Engineer: The nanobody covers a mostly helical face of an endonuclease from Candidatus Magasanikbacteria, along with a neighbouring strand and loops.

The target sequence is: MRGYLYLIRSYNCKRPYLGSCFDVEKRIKEHNCGKNKSTKGKGPWLLDKCWVFDDIVKARKAEYTIKKMKIKLSAEFIEKLVERPE

The starting nanobody is: EVQLVESGGGLVQAGDSLRLSCTASGRIPSNYVMAWFRQAPGKEREFVSVIRLSSGSTDYADSVRGRFSISADSAKNTVYLQMNSLKPEDTAVYYCAVFEVTYNSSGNPDDLEAHWGQGTQVTVSS

Predicted complex (target, then binder):
């Protein structure tokens, strides 16, 4: 029941895309096949980083909270928020 | 609720240095994440630098890496952004932010809340 938060980028689009899913590889293929309105036509999309969560509900909550900030997304910032400090 | 006040902005020339400060009026627990963001006219708010207060771990946007330095003084509830070798493209309103993160036993964020300052203008002329 693991979920993933993922950040993807395209050379054809300055804005990265943040999402959550059960299967990152499958979801990126869906983006590249034009199955998402926000990313359609702007590929090819490549994985920048992903983060594993206990379940999809936790990953979706993180996605929603970060998207509400309405900031330009960066893997460096997201990493500091979502990974426990050692 | 935490209230954040930024200061230190101003008008400077390219190549100059400037130090921004962000002081919290309420208690900031050591497990908080603090960051600087900036917003130029017509652009979205973008990440500049982040510090995790518990470890002192930092990171930077590529556009400022090597020129900017983030630090914290927990005794003063203050985070600083030292900005060196300023360029006209650094012109923006700079925002301080604090992020309250609660982690569950698996290490995932269980709760995440953001608090933003009002911003301080930095203008770099050529």
């Amino acid at each position: 029941m693991r979920g993933y938060l993922y950040l993807i980028r395209s050379y054809n689009c300055k804005r990265p895309y943040l999402g959550s899913c059960f299967d990152v590889e499958k979801r990126i293929k869906e983006h590249n096949c034009g199955k998402n309105k926000s990313t359609k036509g702007k590929g090819p999309w490549l994985l920048d980083k992903c983060w594993v969560f206990d379940d999809i509900v936790k990953a979706r909550k993180a996605e929603y909270t970060i998207k509400k900030m309405k900031i330009k997304l960066s893997a460096e910032f997201i990493e500091k928020l979502v990974e426990r400090p050692e | 609720e935490v209230q954040l006040v930024e200061s230190g902005g101003g008008l400077v020339q390219a190549g100059d240095s400037l130090r921004l400060s962000c002081t919290a009026s309420g208690r900031i627990p050591s497990n908080y994440v603090m960051a600087w963001f900036r917003q130029a006219p017509g652009k979205e708010r973008e990440f500049v630098s982040v510090i995790r207060l518990s470890s002192g771990s930092t990171d930077y946007a590529d556009s400022v890496r090597g020129r900017f330095s983030i630090s914290a003084d927990s005794a003063k509830n203050t985070v600083y952004l030292q900005m060196n070798s300023l360029k006209p493209e650094d012109t923006a309103v700079y925002y301080c932010a604090v992020f309250e993160v609660t982690y569950n036993s698996s290490g995932n964020p269980d709760d995440l809340e953001a608090h933003w300052g009002q911003g301080t203008q930095v203008t770099v002329s050529s």

What lies on that surface?

Analyst: Numbering each chain sequentially, the target offers a hydrophobic patch of M69, I71, F77 and L81, bordered by charged residues such as K58, E76 and K80. The nanobody covers it with framework and CDR residues, while CDR3 extends to the target's F53, D54 and R84. The structures are computed, and every effect on binding comes from calculation rather than experiment. Each trial is compared with the reference, the best design so far.

Engineer: The first trial is T58→A in CDR2, where the threonine only grazes the target's K80. What happens?

Analyst: The predicted effect is neutral, so the reference stays. Alanine is just as marginal a neighbour of K80, which suggests that the threonine contributes little.

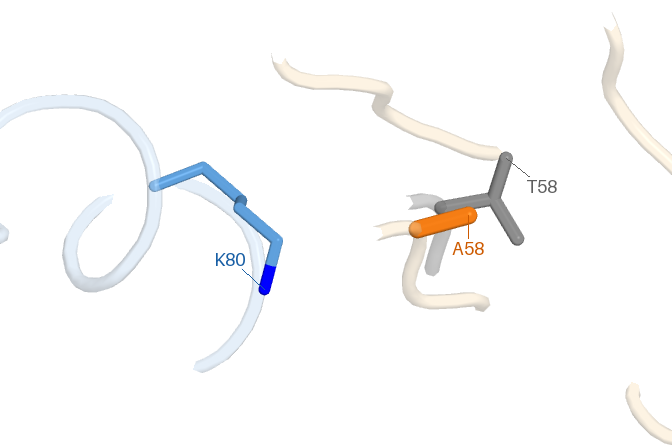
T58→A beside the target's K80, with the old side chain gray, the new one orange and target residues blue. Only one of the repeated predictions is pictured each time, with dashes for its possible hydrogen bonds; only those that persist from model to model count as bonds in the text.

Engineer: What about R52→K/E100→D/N108→Y? In CDR2, R52 hydrogen-bonds to the target backbone at K80 and E83. In CDR3, E100 has no lasting contact, while N108 lies against the target's F53 and bonds to the backbone of V52 and D54.

Analyst: This is a better predicted binder, and all three mutations enter the reference. K52 keeps the backbone bonds and adds a salt bridge to E83, while D100 remains uninvolved. Y108 spreads across the target's V52, F53, D54 and R84, hydrogen-bonding to R84. That broad coverage is a plausible cause, though this trial cannot apportion credit.

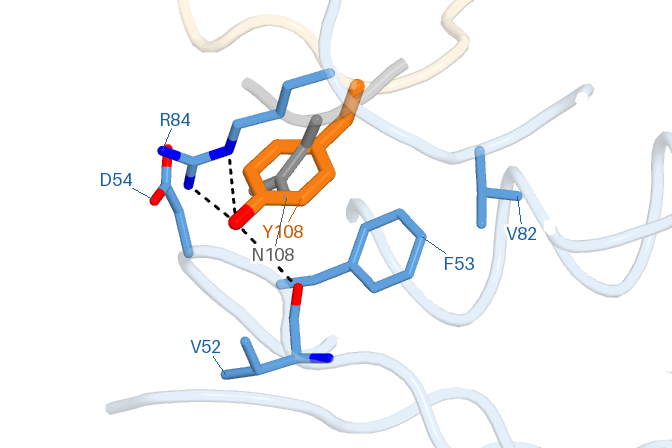
N108→Y with the target's V52, F53, D54, V82 and R84.

Engineer: Next is F99→W/Y108→I/P109→R, all in CDR3. F99 rests on the target's M69, F77 and L81, Y108 has the contacts just described, and P109 touches V82.

Analyst: It ranks far worse, and the binder shifts. W99 loses F77 and I108 loses D54 and R84, although R109 makes new backbone bonds. These apparently cannot make up for the disturbed aromatic contacts.

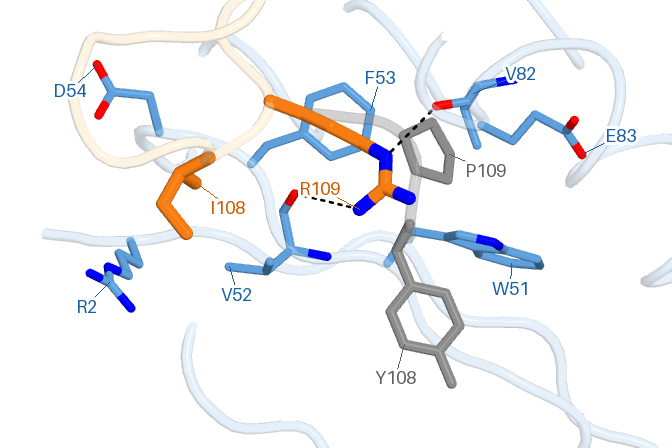
Y108→I/P109→R near the target's W51, V52, F53, D54 and V82.

Engineer: And D59→Y/D110→S/L112→F? D59 in CDR2 lies against the target's E76. In CDR3, the backbone of D110 bonds to K61, and L112 sits on T65, M69 and L81.

Analyst: The predicted effect is strongly negative. Y59 still meets E76, and S110 moves to K58. F112 leaves M69 and L81 for A62, T65 and I66, perhaps because the ring is too bulky for the leucine's site.

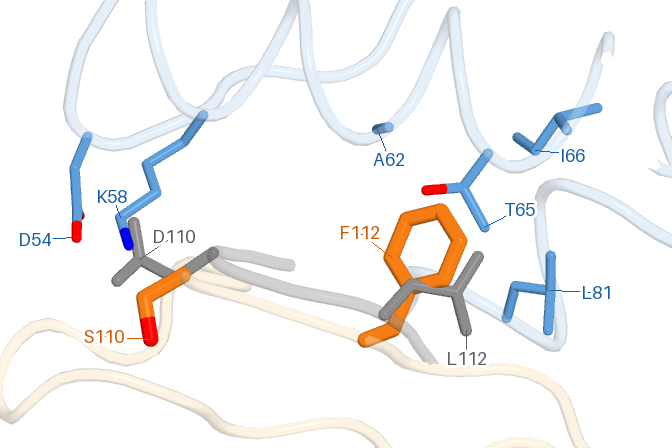
L112→F/D110→S with the target's K58, A62, T65, I66 and L81.

Engineer: How does Y103→F/S106→D/D110→E in CDR3 fare? Y103 bonds to the target's L81 backbone and touches P85, S106 bonds to D54, and D110 has its link to K61.

Analyst: It comes out level, leaving the reference unchanged. F103 keeps P85 but lacks the hydroxyl to bond with L81, and E110 makes only glancing contact. D106 gains a salt bridge to K58 and a backbone bond to R84, yet sits near the like-charged D54. Gains and losses may cancel.

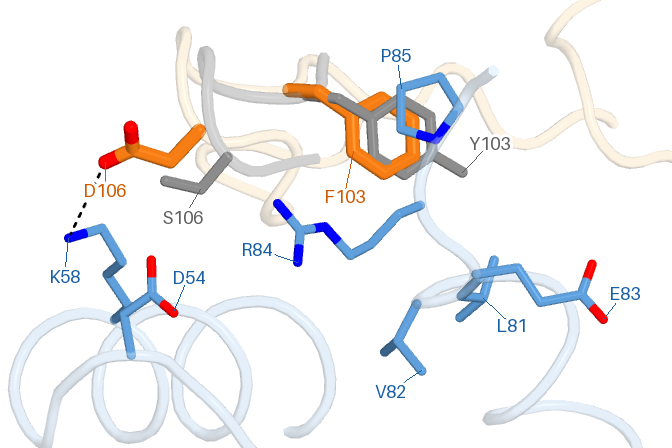
Y103→F/S106→D among the target's D54, K58, L81, R84 and P85.

Engineer: Take F99→Y/Y108→R/L112→K. F99 and L112 share the target's M69 and L81, and Y108 spans V52 to D54 and R84.

Analyst: This is expected to hurt badly. The binder repositions, Y99 loses F77, R108 merely brushes K58, and K112 retains only a backbone bond to K61. Positive side chains probably suit neither the hydrophobic patch nor a neighbourhood already rich in lysine and arginine.

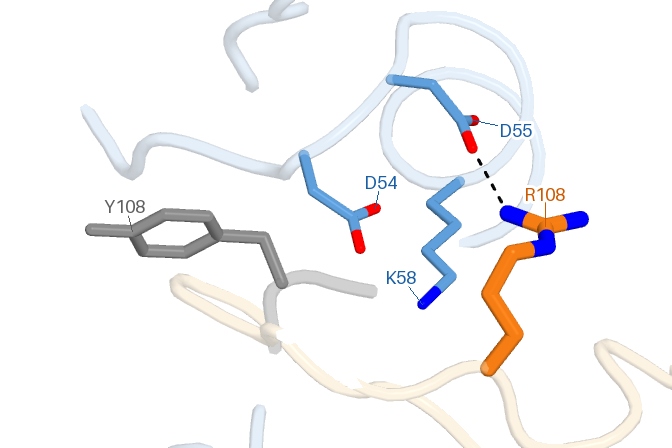
Y108→R near the target's D54, D55 and K58.

Engineer: Then there is N104→D alone. In the reference, this CDR3 asparagine leans against the target's K58.

Analyst: It comes out ahead in the prediction and is carried forward. D104 forms a salt bridge with K58. Aspartate keeps nearly the same shape while adding a complementary charge, which likely explains the gain.

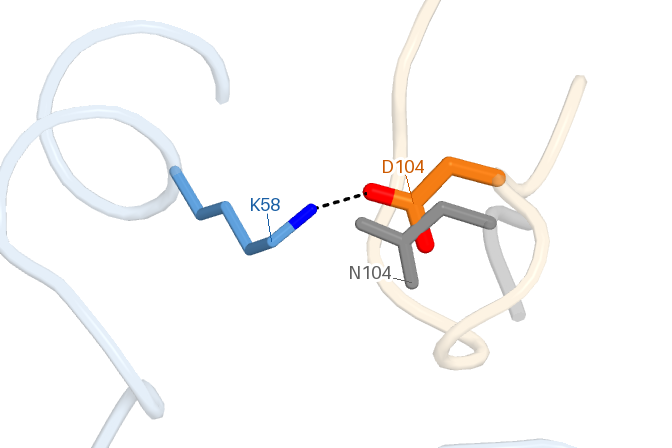
N104→D beside the target's K58.

Engineer: What does Y108→S do? The tyrosine now contacts the target's F53, D54, K58 and R84, with hydrogen bonds to D54 and R84.

Analyst: It ranks worse. Serine hardly reaches F53, D54 or R84. Since this is the only mutation, it supports the idea that the tyrosine itself matters, probably by combining a broad ring with a hydroxyl at its far end.

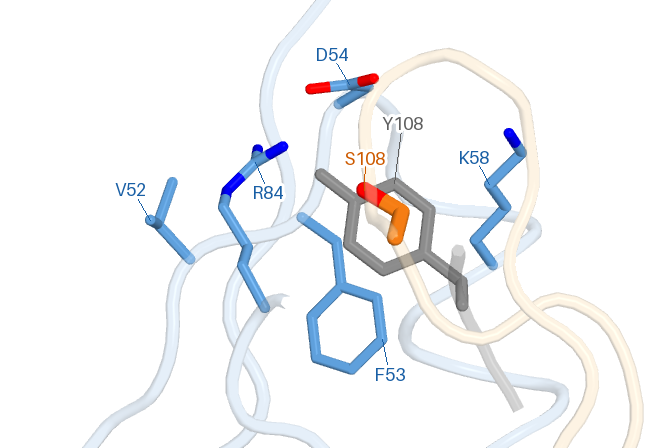
Y108→S with the target's V52, F53, D54, K58 and R84.

Engineer: Consider K52→R/Y108→N/D110→A. K52 holds the target backbone at K80 and E83, Y108 has those same contacts, and D110 now just skims K61 and T65.

Analyst: That is a much poorer predicted binder. R52 preserves the backbone bonds and forms a salt bridge with E83, and A110 stays peripheral. N108 keeps only F53, making the tyrosine's removal a likely contributor. The nanobody's D111 also loses its salt bridge to the target's K68.

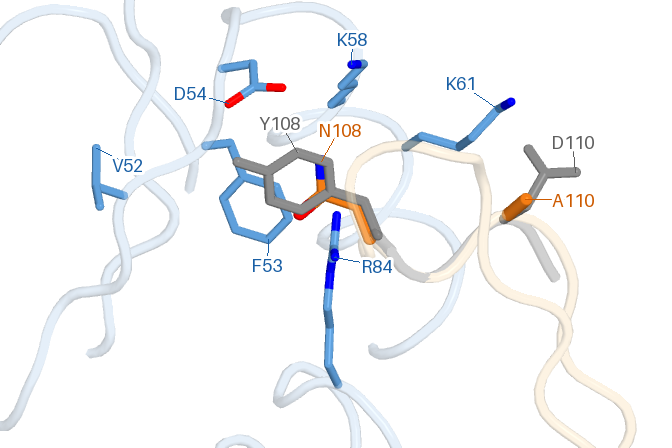
Y108→N/D110→A near the target's F53, D54, K58, K61 and R84.

Engineer: And K52→R/Y108→N/P109→R, which repeats two of those mutations and replaces the proline touching the target's V82?

Analyst: It falls far behind in the prediction. R52 behaves as before, but neither N108 nor R109 holds a lasting contact. Losing the ring together with the rigid proline may loosen this stretch of CDR3.

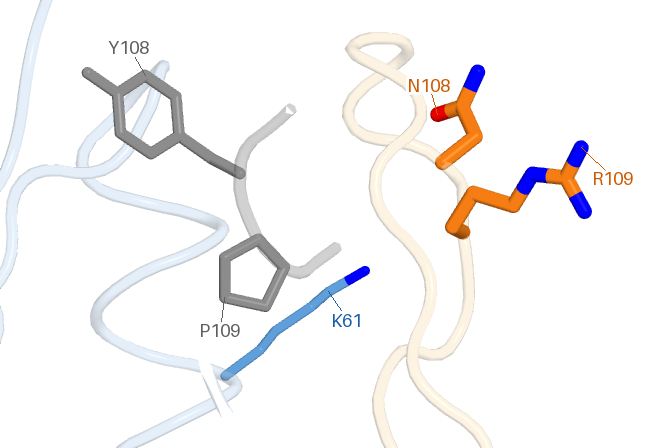
Y108→N/P109→R with the target's K61.

Engineer: What of S57→A/Y103→K/G107→D? S57 in CDR2 hydrogen-bonds to the target's K80, Y103 bonds to the L81 backbone, and G107 in CDR3 passes lightly by R84 and P85.

Analyst: The predicted effect is strongly negative, with a changed binding position. A57 cannot make the serine's bond, K103 loses the one to L81, and D107 only grazes K58. Replacing glycine might also strain the loop, but these effects cannot be separated.

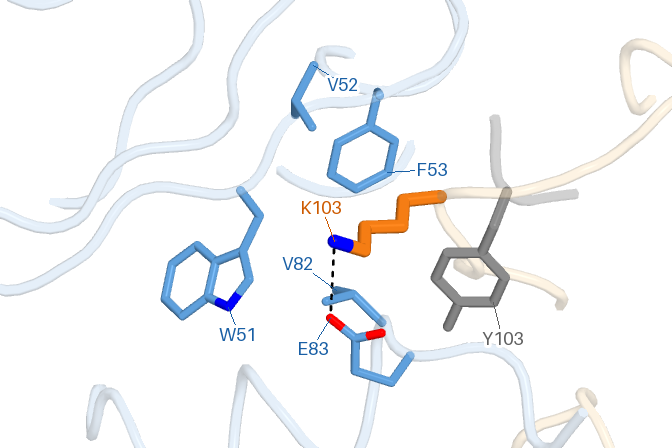
Y103→K near the target's W51, V52, F53, V82 and E83.

Engineer: Next comes V33→D in CDR1. The valine nestles against the target's K80 and L81.

Analyst: It is expected to hurt a great deal. Aspartate makes little contact with either residue and forms no salt bridge with K80. The site probably calls for nonpolar contact with the leucine and the lysine's hydrocarbon stem, so a nearby positive charge is not enough to favor an acid.

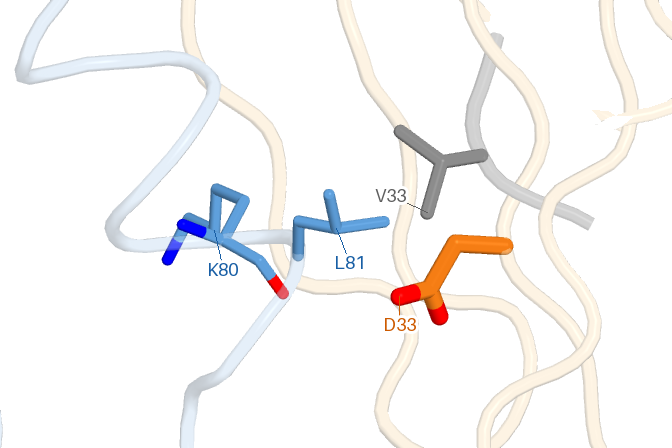
V33→D beside the target's K80 and L81.

Engineer: How about K52→W/D104→E/D111→H? K52 bonds to the target backbone at K80 and E83, while D104 and D111 in CDR3 pair with K58 and K68.

Analyst: It ranks far worse, and the prediction finds no reliable placement for the binder. Three charged anchors change at once, which could be the reason, but there are no trustworthy new contacts to interpret.

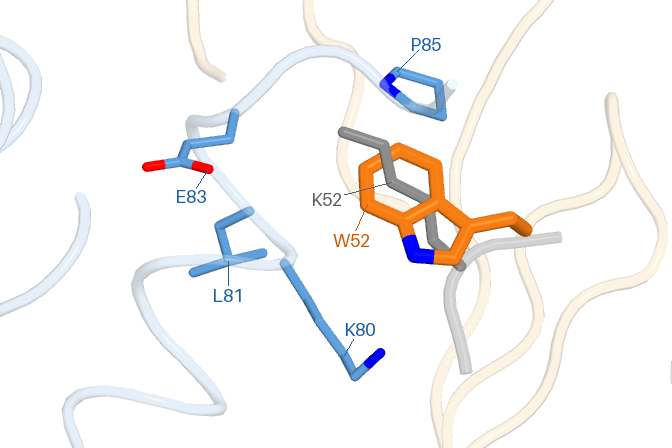
K52→W with the target's K80, L81, E83 and P85.

Engineer: And D59→E/F99→G/Y103→D? D59 touches the target's E76, F99 covers M69 and F77, and Y103 bonds to the L81 backbone.

Analyst: This is a far poorer predicted binder, again with an uncertain position. Removing two aromatic side chains plausibly strips away much of the contact surface, although that is an inference from chemistry alone.

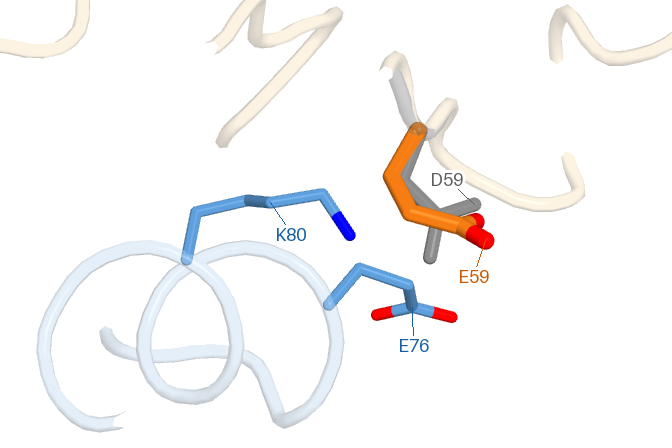
D59→E near the target's E76 and K80.

Engineer: Take A35→I/F99→Y/Y103→I. A35 in CDR1 only just reaches the target's F77, F99 sits on M69 and F77, and Y103 has its bond to L81.

Analyst: It comes out far behind in the prediction. The binder shifts, with I35 meeting M69 and I103 touching P85. Y99 contacts T65, M69 and L81, but both it and the framework's F37 lose the target's F77. Extra bulk may crowd the hydrophobic centre.

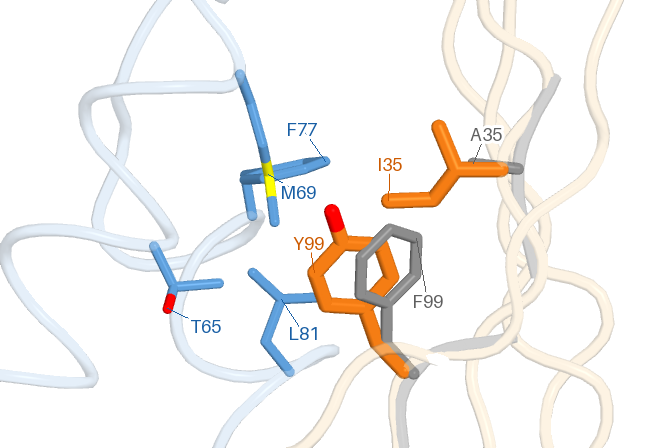
F99→Y/A35→I with the target's T65, M69, F77 and L81.

Engineer: What about P29→S/L112→V/E113→K? Neither P29 in CDR1 nor E113 in CDR3 has a persistent target contact, while L112 rests on M69 and L81.

Analyst: This is expected to help, and it becomes the reference. V112 sits on T65 and M69, and the nanobody's F99 gains contact with I71. S29 and K113 still make no lasting contact. The smaller valine may let the patch settle more snugly, but indirect effects from the other two mutations are also possible.

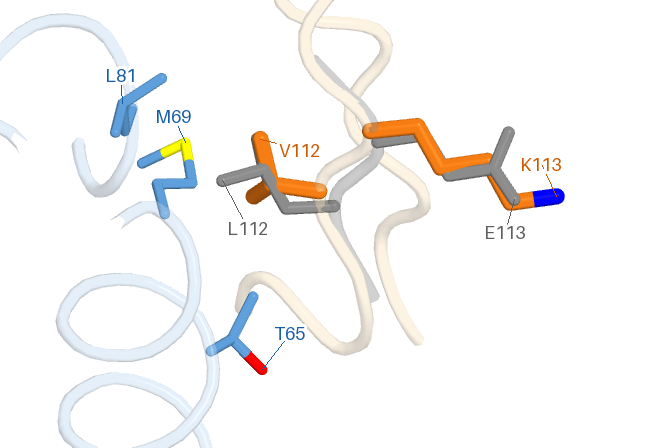
L112→V/E113→K with the target's T65, M69 and L81.

Engineer: And S57→V/D104→N/S106→V? S57 hydrogen-bonds to the target's K80, D104 pairs with K58, and the backbone of S106 bonds to R84.

Analyst: The predicted effect is strongly negative. V106 keeps the backbone bond, but V57 touches K80 without bonding, and N104 gives up the salt bridge. The nanobody's V33 also loses K80 and L81. Weaker polar anchoring is a likely cause, consistent with the earlier gain from D104 alone.

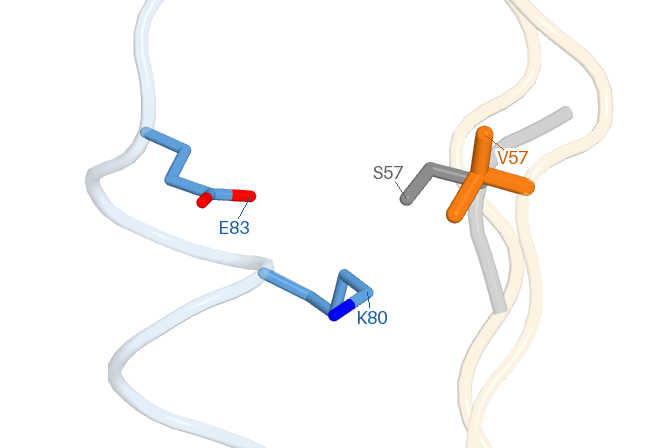
S57→V beside the target's K80 and E83.

Engineer: Which design is best overall?

Analyst: The one carrying P29→S/R52→K/E100→D/N104→D/N108→Y/L112→V/E113→K. It is a far better predicted binder than the start, and its modelled interface is confident.

Its sequence is: EVQLVESGGGLVQAGDSLRLSCTASGRISSNYVMAWFRQAPGKEREFVSVIKLSSGSTDYADSVRGRFSISADSAKNTVYLQMNSLKPEDTAVYYCAVFDVTYDSSGYPDDVKAHWGQGTQVTVSS

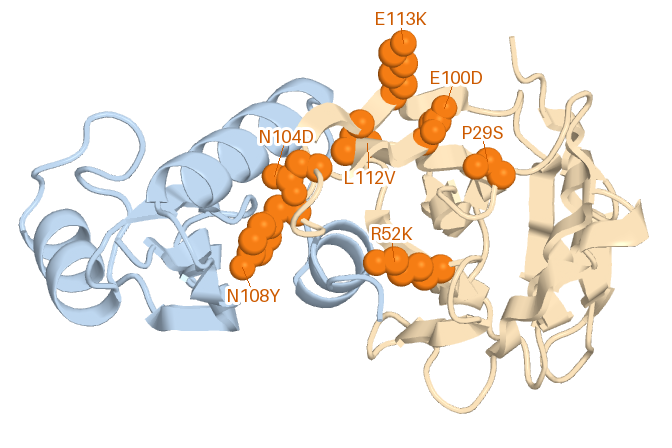
The final complex, with the target pale blue, the binder pale orange and side chains that differ from the start as orange spheres.

Engineer: So what does this target want from a binder?

Analyst: The predictions favor a closely fitted nonpolar centre. The binder's F37, F47, F99 and W116 cover the target's M69, I71 and F77 between them, with V33 against K80 and L81 and a modest aliphatic residue at 112. Around that centre, they favor tyrosine at 108 to span F53, D54 and R84, and aspartate at 104 to pair with K58. Those two choices and V33 have the clearest support, from single mutations.

The best design also keeps a positive side chain at 52 for the target backbone at K80 and E83, serine at 57 for K80, an aromatic ring at 103, and an acid at 111 for K68. Binder position 58 tolerates alanine.

The predictions argue against an acid at 33 or a small residue at 108. With less certainty, because those mutations come in groups, they also disfavor replacing F99 or P109, putting an aromatic ring or a charge at 112, and removing the ring at 103.